Mutations at the interface of an antibody Fv with cytochrome c oxidase assembly factor 5

A phenylalanine, set on a helix among leucines and basic side chains, marks the site studied here on cytochrome c oxidase assembly factor 5 from Zoopagomycota. The binder is an antibody Fv. All structures and binding effects are computed, not measured.

Target sequence: MPSCDGIRDEYIECLLRSECVFIKRHSVEECVKNKDLATLIPERCHMLRQSLFECKRGLLDMRKRMRGHVDDSSKWSEE

Starting Fv: VH: QITLKESGPTLVKPTQTLTLTCTVSGFSLTDYYVHWIRQPPGKALEWLGVILPDGNPYYNAAFMSRLTITKDNSKNQVVLTMNNMDPVDTATYYCARISLTLLALDYWGQGTLVTVSS VL: DIQMTQSPSSLSASVGDRVTITCKASQDISNHVAWYQQKPGKAPKLLIYDASKRYTGVPDRFSGSGYGTDFTFTISSLQPEDIATYFCQQDYTGLLTFGQGTKLEIK

The predicted pose of the binder on its target:
């Protein structure tokens, strides 16, 4: 089964080396949760966050198939 | 300041449909997973489901036949709908968000108690 | 589904005591365990993530350990404000499972 741990480790390492954490000495949690600090985080870290999200979604999609659940079109919304 | 707050009816009759709204502030629903979790009085937490930033929901198999989770990003709202309520569904209902760096639920709503009785 | 079996279900201890709570996963979940404190009438609060890491602002007396299937949560010196119910939780695939909880009381 694929694991998302590698991507997550890269993301956390990227954050630890960022201006937000390394220079300004904010915690990883504060840098992620505080929108005012977003400009202190390299674009590569944002790309790794997106990759992590997609990896986690893939794990959930594999669980959905294993349960045999088939959503009908009523689940889909215009938005 | 990051907050989540559950709202909706506190009393529902058996067979009725429950609709709860989780209103979030301080973060974007396009960036975070939001989970629904309930806790019957004096009992363990039960995971109900999650809605992802892209709008895809995933459900606990025990509830998927009668559970729907949707969201409106512009209103900062995540909506839980549960059909065919029964007295065993009496519980405190929470919404909470996952942190991708922690892989844990770092912020929870205060919860809302829903009682299902005649 | 992954089951989390937590023990004990309740525990009575004195101020200053070392308290230990365990969770066992039904399969290998690496270190994907979190621990929460829940006081009556309140939502849970995160204490420990990745089995052993303290969340920001959590006192040193709270710690966790384990890998694979066996996980331990410890309060090194119990304080009066630590009266609560404690839960473990797994997030190995994104489907969450909680332990049944341990109610901690002061003698």
């Amino acid at each position: 089964m694929p694991s998302c741990d590698g991507i997550r480790d890269e993301y956390i390492e990227c954050l630890l080396r960022s201006e937000c954490v390394f220079i300004k000495r904010h915690s990883v949690e504060e840098c992620v949760k505080n929108k005012d600090l977003a400009t202190l985080i390299p674009e590569r870290c944002h790309m790794l966050r997106q990759s992590l999200f997609e990896c986690k979604r893939g794990l959930l999609d594999m669980r959905k198939r294993m349960r045999g659940h088939v959503d009908d079109s009523s689940k889909w919304s215009e938005e | 300041q990051i907050t989540l707050k559950e709202s909706g009816p506190t009393l529902v009759k058996p067979t009725q449909t429950l609709t709860l709204t989780c209103t979030v502030s301080g973060f974007s629903l396009t960036d975070y997973y939001v989970h629904w979790i309930r806790q019957p009085p004096g009992k363990a937490l039960e995971w109900l489901g999650v809605i992802l930033p892209d709008g895809n929901p995933y459900y606990n198999a025990a509830f998927m036949s009668r559970l729907t989770i949707t969201k409106d990003n512009s209103k900062n709202q995540v909506v839980l709908t549960m059909n065919n309520m029964d007295p065993v569904d009496t519980a405190t209902y929470y919404c909470a968000r996952i942190s991708l760096t922690l892989l844990a639920l770092d912020y929870w709503g205060q919860g809302t108690l829903v009682t299902v009785s005649s | 589904d992954i089951q989390m079996t937590q023990s004990p279900s309740s525990l009575s201890a004195s101020v200053g005591d070392r308290v230990t709570i365990t969770c066992k996963a039904s399969q290998d979940i690496s270190n994907h365990v979190a621990w929460y404190q829940q006081k009556p009438g309140k939502a849970p609060k995160l204490l420990i993530y990745d089995a052993s890491k303290r969340y920001t602002g959590v006192p040193d007396r709270f710690s966790g350990s384990g890998y694979g299937t066996d996980f331990t949560f410890t309060i090194s010196s119990l304080q009066p404000e630590d009266i609560a119910t404690y839960f473990c939780q797994q997030d190995y695939t994104g489907l969450l499972t909680f332990g049944q909880g341990t109610k901690l009381e002061i003698k």

Numbering is sequential along each chain. Binder residues are marked VH or VL, and unmarked residues belong to the target. Initially, VH CDR2 lies against Phe53, Arg57 and Leu60, while VH CDR3 reaches Arg8, Arg49 and Leu52. Each mutant is built on and compared with the reference, the best design so far.

The first mutant, with aspartate in place of VH Tyr32 and tyrosine in place of VH Leu103, is predicted to bind about as well as the starting reference. The aspartate forms a salt bridge with Arg49, and the tyrosine rests against Arg8 as the leucine did. A new ion pair evidently need not bring a net gain.

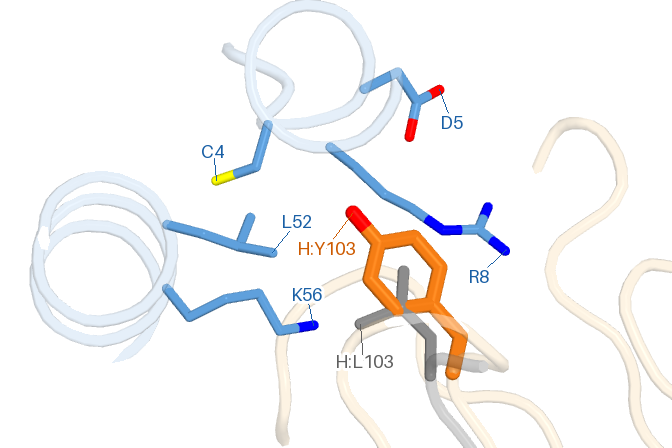
Tyrosine in place of VH Leu103 near Arg8 and Lys56, with the old side chain gray, the new one orange and target residues blue. The close-ups each come from a single predicted structure, whose polar contacts are dashed; the discussion ignores those that don't recur across predictions.

For isoleucine in place of VH Asn56, glycine in place of VH Leu100 and valine in place of VH Leu103, the prediction is far weaker binding. No reliable pose emerges. Glycine removes the side chain that lay against Arg49 and Leu52, a plausible cause that cannot be separated from the other mutations.

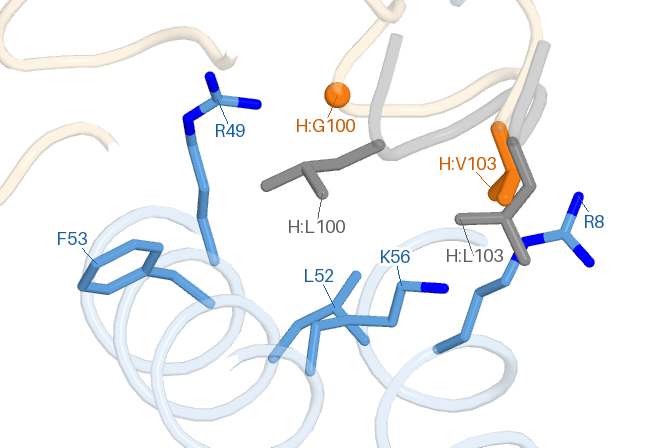
Glycine and valine in place of VH Leu100 and VH Leu103, overlaid on the reference pose near Arg8, Arg49 and Leu52.

With phenylalanine in place of both VH Tyr58 and VL Tyr49, and tyrosine in place of VH Leu100, the Fv is expected to bind far worse. The complex cannot be modelled confidently. The hydroxyl that bonded to Asp61 is gone and VH position 100 is bulkier, but their shares of the loss are unknown.

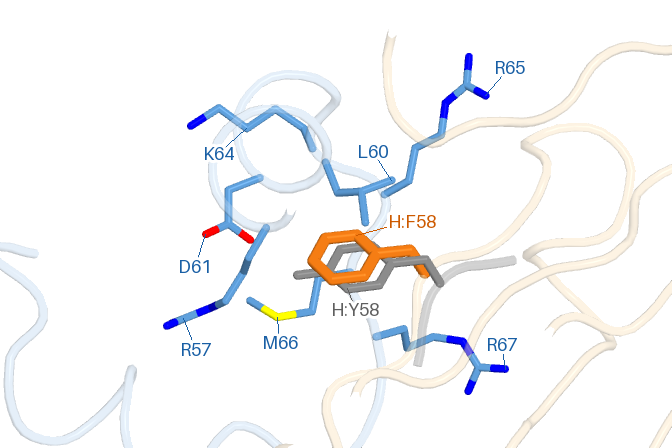
Phenylalanine in place of VH Tyr58, near Leu60 and Asp61.

When aspartate stands in place of both VH Tyr32 and VL Thr93, computed binding is stronger, and this mutant becomes the reference. VH Asp32 again pairs with Arg49, which the tyrosine only grazed, and VL Tyr55 gains a hydrogen bond to Lys33. VL Asp93, like the threonine, hardly meets the target. Added negative charge may suit this basic surface, though neither mutation is tested alone.

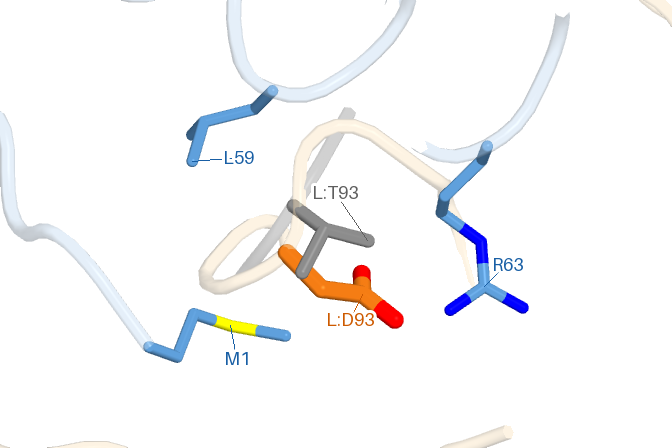
Aspartate in place of VL Thr93, near Met1, Leu59 and Arg63.

Serine in place of VH Ile98, tyrosine in place of VH Leu103 and threonine back in place of VL Asp93 are predicted to improve binding, and all are carried forward. The pose shifts: VH Tyr103 meets Lys56 as well as Arg8, VH Asp32 turns to Lys33, and VH Asp31 pairs with Arg49. Only VH Ser98 distinguishes this design from the first mutant, which points to the serine. Neither it nor the isoleucine has a steady target contact, so it presumably acts through loop conformation.

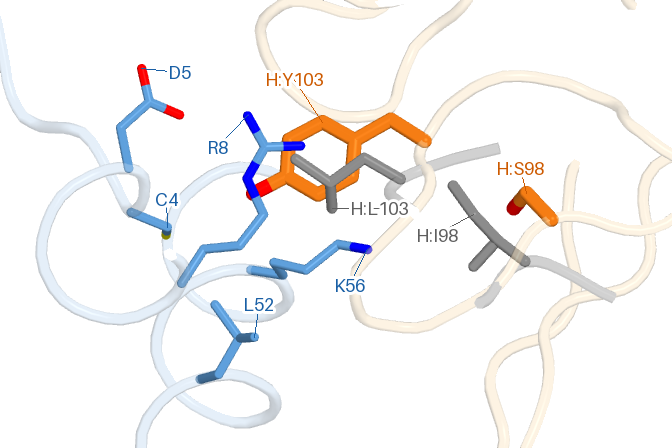
Tyrosine and serine in place of VH Leu103 and VH Ile98, with Arg8 and Lys56.

The prediction for serine in place of VH Asp54 and asparagine in place of VL Leu95 is a large loss of binding. The mutant has no dependable pose. The aspartate paired with Arg57 beside Phe53, and the leucine covered Leu60 and Arg63, so lost charge, lost nonpolar contact or both could be responsible.

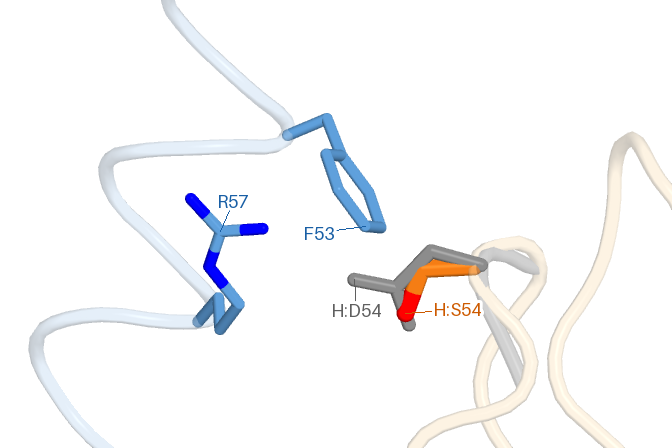
Serine in place of VH Asp54, overlaid on the reference pose beside Phe53 and Arg57.

With isoleucine in place of VH Ser99 and asparagine in place of VH Tyr103, the Fv is expected to bind better, making this the new reference. The backbone hydrogen bond from VH position 99 to Lys56 disappears, but the asparagine bonds to that lysine, which the tyrosine merely lay against. An amide oxygen is a good acceptor for lysine. VH Arg97 also gains a salt bridge to Glu29, although VH Asp32 now sits near that same acid. Either mutation could carry the gain.

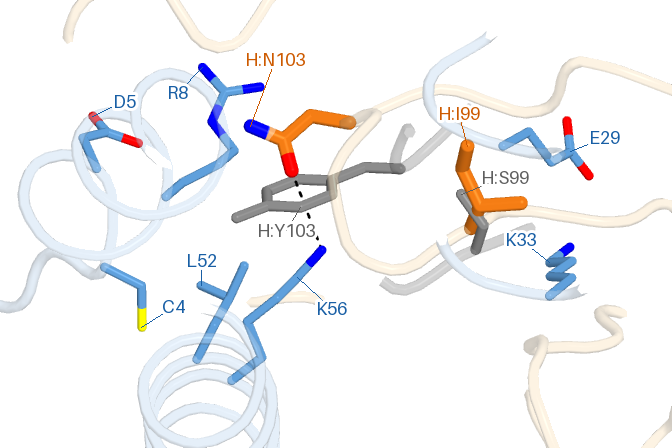
Asparagine and isoleucine in place of VH Tyr103 and VH Ser99, with Glu29, Lys33 and Lys56.

When alanine is put in place of VH Gly55 and glutamine in place of VL Asp50, modelled binding is on par with the reference, which stands. VH position 55 remains out of contact. Arg8 loses both its salt bridge to VL Asp50 and its backbone hydrogen bond with VH Thr101, suggesting that neither is essential here.

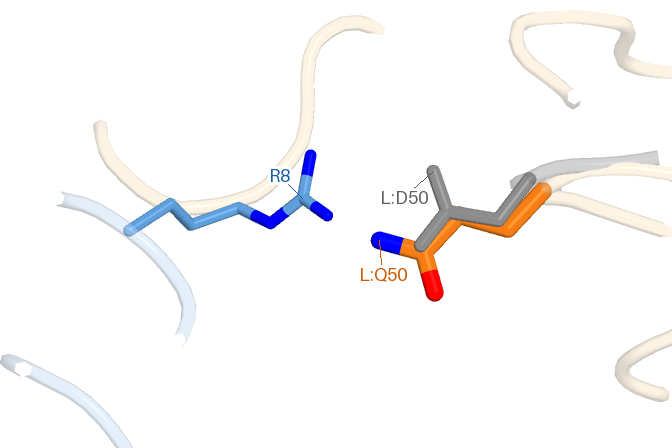
Glutamine in place of VL Asp50, beside Arg8.

Isoleucine in place of VH Leu52 and phenylalanine in place of VH Tyr58 are predicted to leave binding much the same. The isoleucine keeps Phe53 and Arg57 but gives up Leu60. The phenylalanine still covers Leu60 and Asp61, so the tyrosine's hydrogen bond to Asp61 appears dispensable.

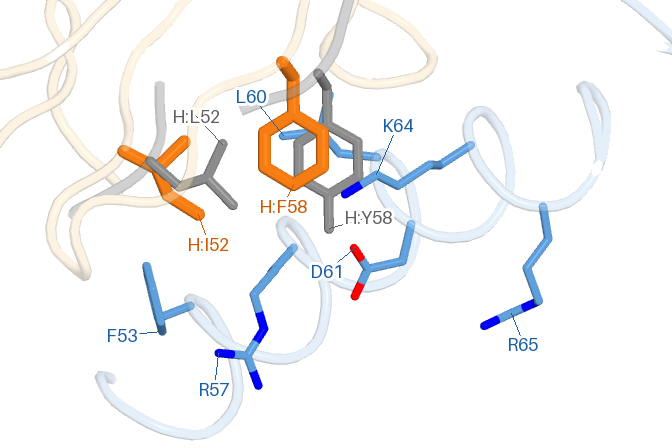
Phenylalanine and isoleucine in place of VH Tyr58 and VH Leu52, with Phe53, Leu60 and Asp61.

For aspartate in place of VH Gly55 and tyrosine in place of VH Leu100, the prediction is reduced binding. The aspartate finds no steady partner. The tyrosine retains the leucine's contacts with Arg49, Leu52 and Phe53 but loses its backbone hydrogen bond to Lys56, while VH Tyr33 leaves Phe53. The larger ring may displace the loop.

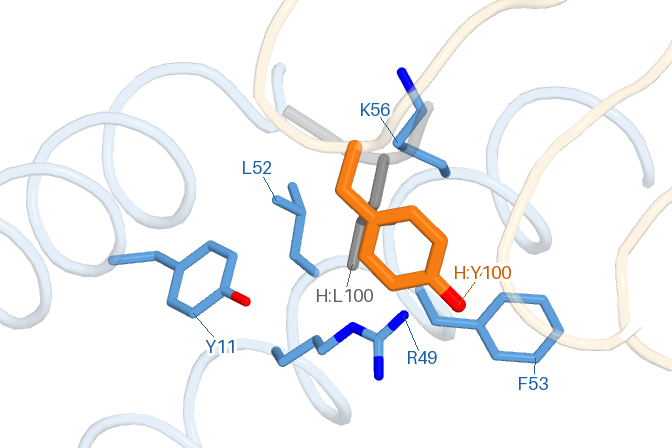
Tyrosine in place of VH Leu100, among Arg49, Leu52, Phe53 and Lys56.

With serine in place of VH Leu52, leucine in place of VH Asn103 and glycine in place of VL Thr93, the Fv is expected to bind about equally well. The serine lets go of Phe53, Arg57 and Leu60, the new leucine trades the Lys56 bond for contact with Arg8, and the glycine only brushes Arg63. New contacts from VH Asp31 to Arg49 and VH Tyr33 to Lys56 may compensate.

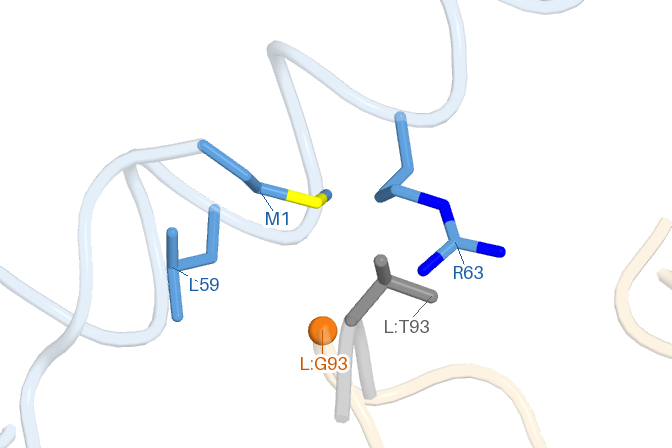
Glycine in place of VL Thr93, near Met1, Leu59 and Arg63.

When arginine stands in place of VH Leu100 and isoleucine in place of VL Leu95, computed binding is far weaker. No trustworthy pose is obtained. Arginine would bring positive charge between Arg49 and Lys56, where leucine made nonpolar contacts, and seems a likelier cause than the conservative VL mutation.

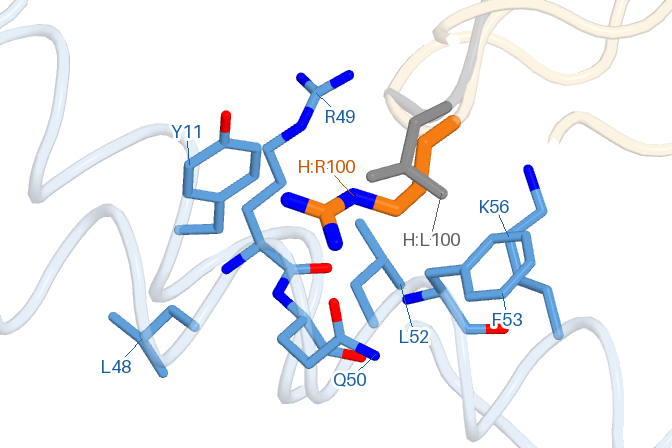
Arginine in place of VH Leu100, overlaid on the reference pose near Arg49, Phe53 and Lys56.

Serine in place of VH Asp32, asparagine in place of VH Asp54 and leucine in place of VH Ile99 are predicted to weaken binding greatly. The placement of the Fv becomes uncertain. The isoleucine had little contact, whereas the aspartates paired with Lys33 and Arg57, so lost negative charge is a reasonable explanation.

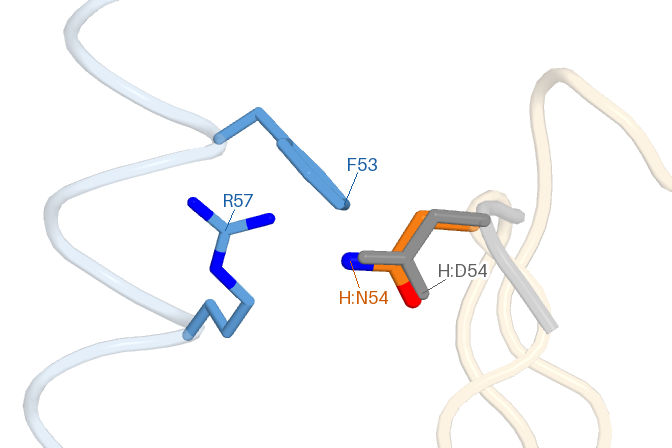
Asparagine in place of VH Asp54, overlaid on the reference pose beside Phe53 and Arg57.

The prediction for aspartate in place of VH Pro57, lysine in place of VL Asn31 and tryptophan in place of VL Leu95 is essentially unchanged binding. VH position 57 stays clear of the target, and the lysine approaches the like charge of Arg8. Tryptophan keeps Arg63 and exchanges Leu60 for Arg67, implying room for a larger nonpolar group.

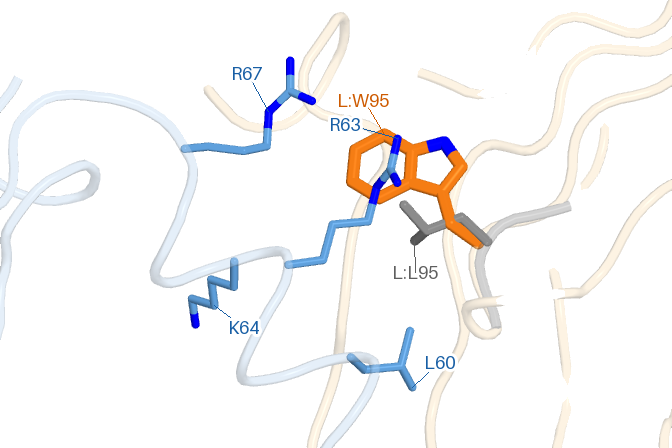
Tryptophan in place of VL Leu95, with Leu60, Arg63 and Arg67.

With valine in place of VH Leu52, serine in place of VH Ile99 and leucine in place of VH Asn103, the Fv is expected to bind worse. The shorter valine loses Phe53 and Arg57, and Lys56 loses its bonds to VH positions 100 and 103. Similar losses were tolerated in the VH Ser52 mutant, however, so they do not fully explain the result. That mutant kept VH Ile99 and the contact of VH Tyr33 with Phe53, both absent here.

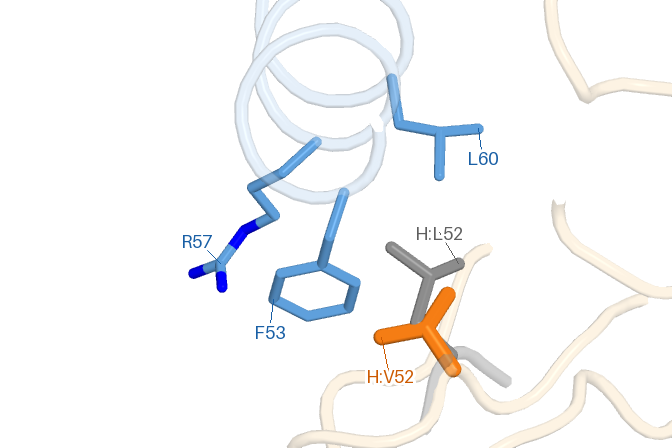
Valine in place of VH Leu52, near Phe53, Arg57 and Leu60.

When phenylalanine is put in place of VH Asp31 and glutamate in place of VL Thr93, modelled binding roughly matches the reference. The ring settles against Lys33, which the aspartate only skimmed, and the glutamate turns simple contact with Arg63 into a salt bridge. The cost of desolvating the charges may offset the gain.

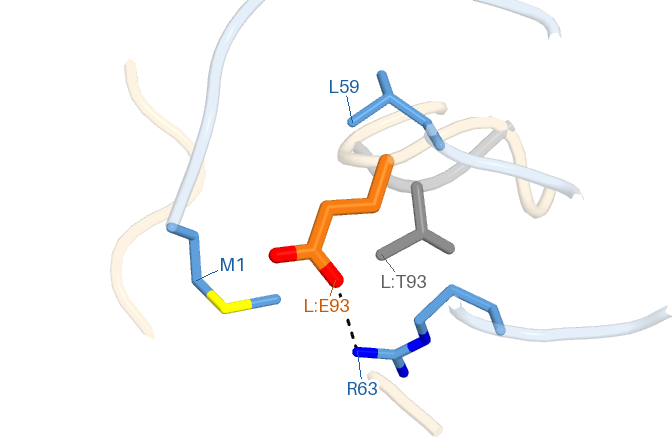
Glutamate in place of VL Thr93, near Leu59 and Arg63.

Serine in place of VH Thr30 and lysine in place of VL His32 are predicted to leave the Fv about as able to bind. The pose shifts, with VH position 30 still out of contact. Lysine replaces histidine's hydrogen bond to Asp5 with a salt bridge but also nears Arg8, so attraction and repulsion may cancel.

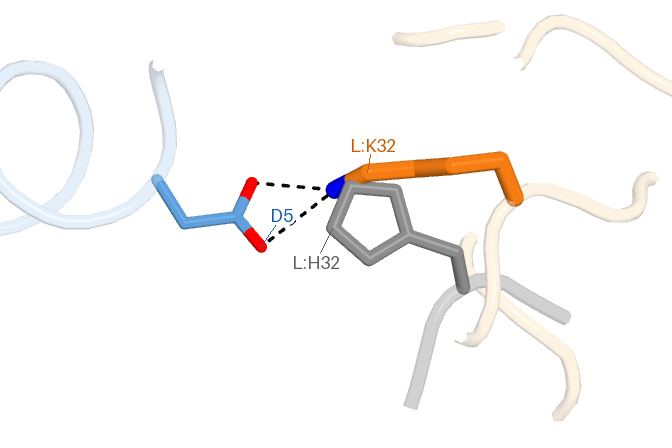
Lysine in place of VL His32, beside Asp5.

The best design overall is the seventh mutant, which differs from the start by VH Asp32, Ser98, Ile99 and Asn103. It is predicted to bind far better than the starting Fv, and its interface is modelled with confidence.

Final Fv: VH: QITLKESGPTLVKPTQTLTLTCTVSGFSLTDDYVHWIRQPPGKALEWLGVILPDGNPYYNAAFMSRLTITKDNSKNQVVLTMNNMDPVDTATYYCARSILTLNALDYWGQGTLVTVSS VL: DIQMTQSPSSLSASVGDRVTITCKASQDISNHVAWYQQKPGKAPKLLIYDASKRYTGVPDRFSGSGYGTDFTFTISSLQPEDIATYFCQQDYTGLLTFGQGTKLEIK

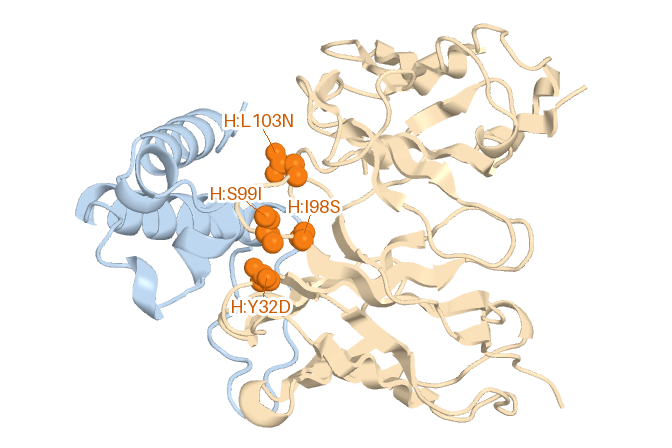
The final complex, with the target pale blue, the Fv pale orange and side chains that differ from the start as orange spheres.

The predictions favor a binder that covers the nonpolar patch around Phe53 and offers acids or hydrogen bond acceptors to the surrounding basic residues. VH Leu100 lies against Arg49, Leu52 and Phe53, supported by VH Tyr33 on Phe53, an aromatic ring at VH position 58 on Leu60, and a nonpolar side chain at VL position 95 against Arg63. VH Asp54 pairs with Arg57, VH Asp32 with Lys33, and VH Asn103 bonds to Lys56. Serine is favored at VH position 98, apparently indirectly, and isoleucine at VH position 99 in company with the asparagine.

The predictions argue against glycine, tyrosine or arginine at VH position 100 and against neutralizing VH Asp54, although each was tested only alongside other mutations. VL positions 50 and 93 appear more permissive, and mutants that add salt bridges to Asp5 or Arg63 bring no predicted gain.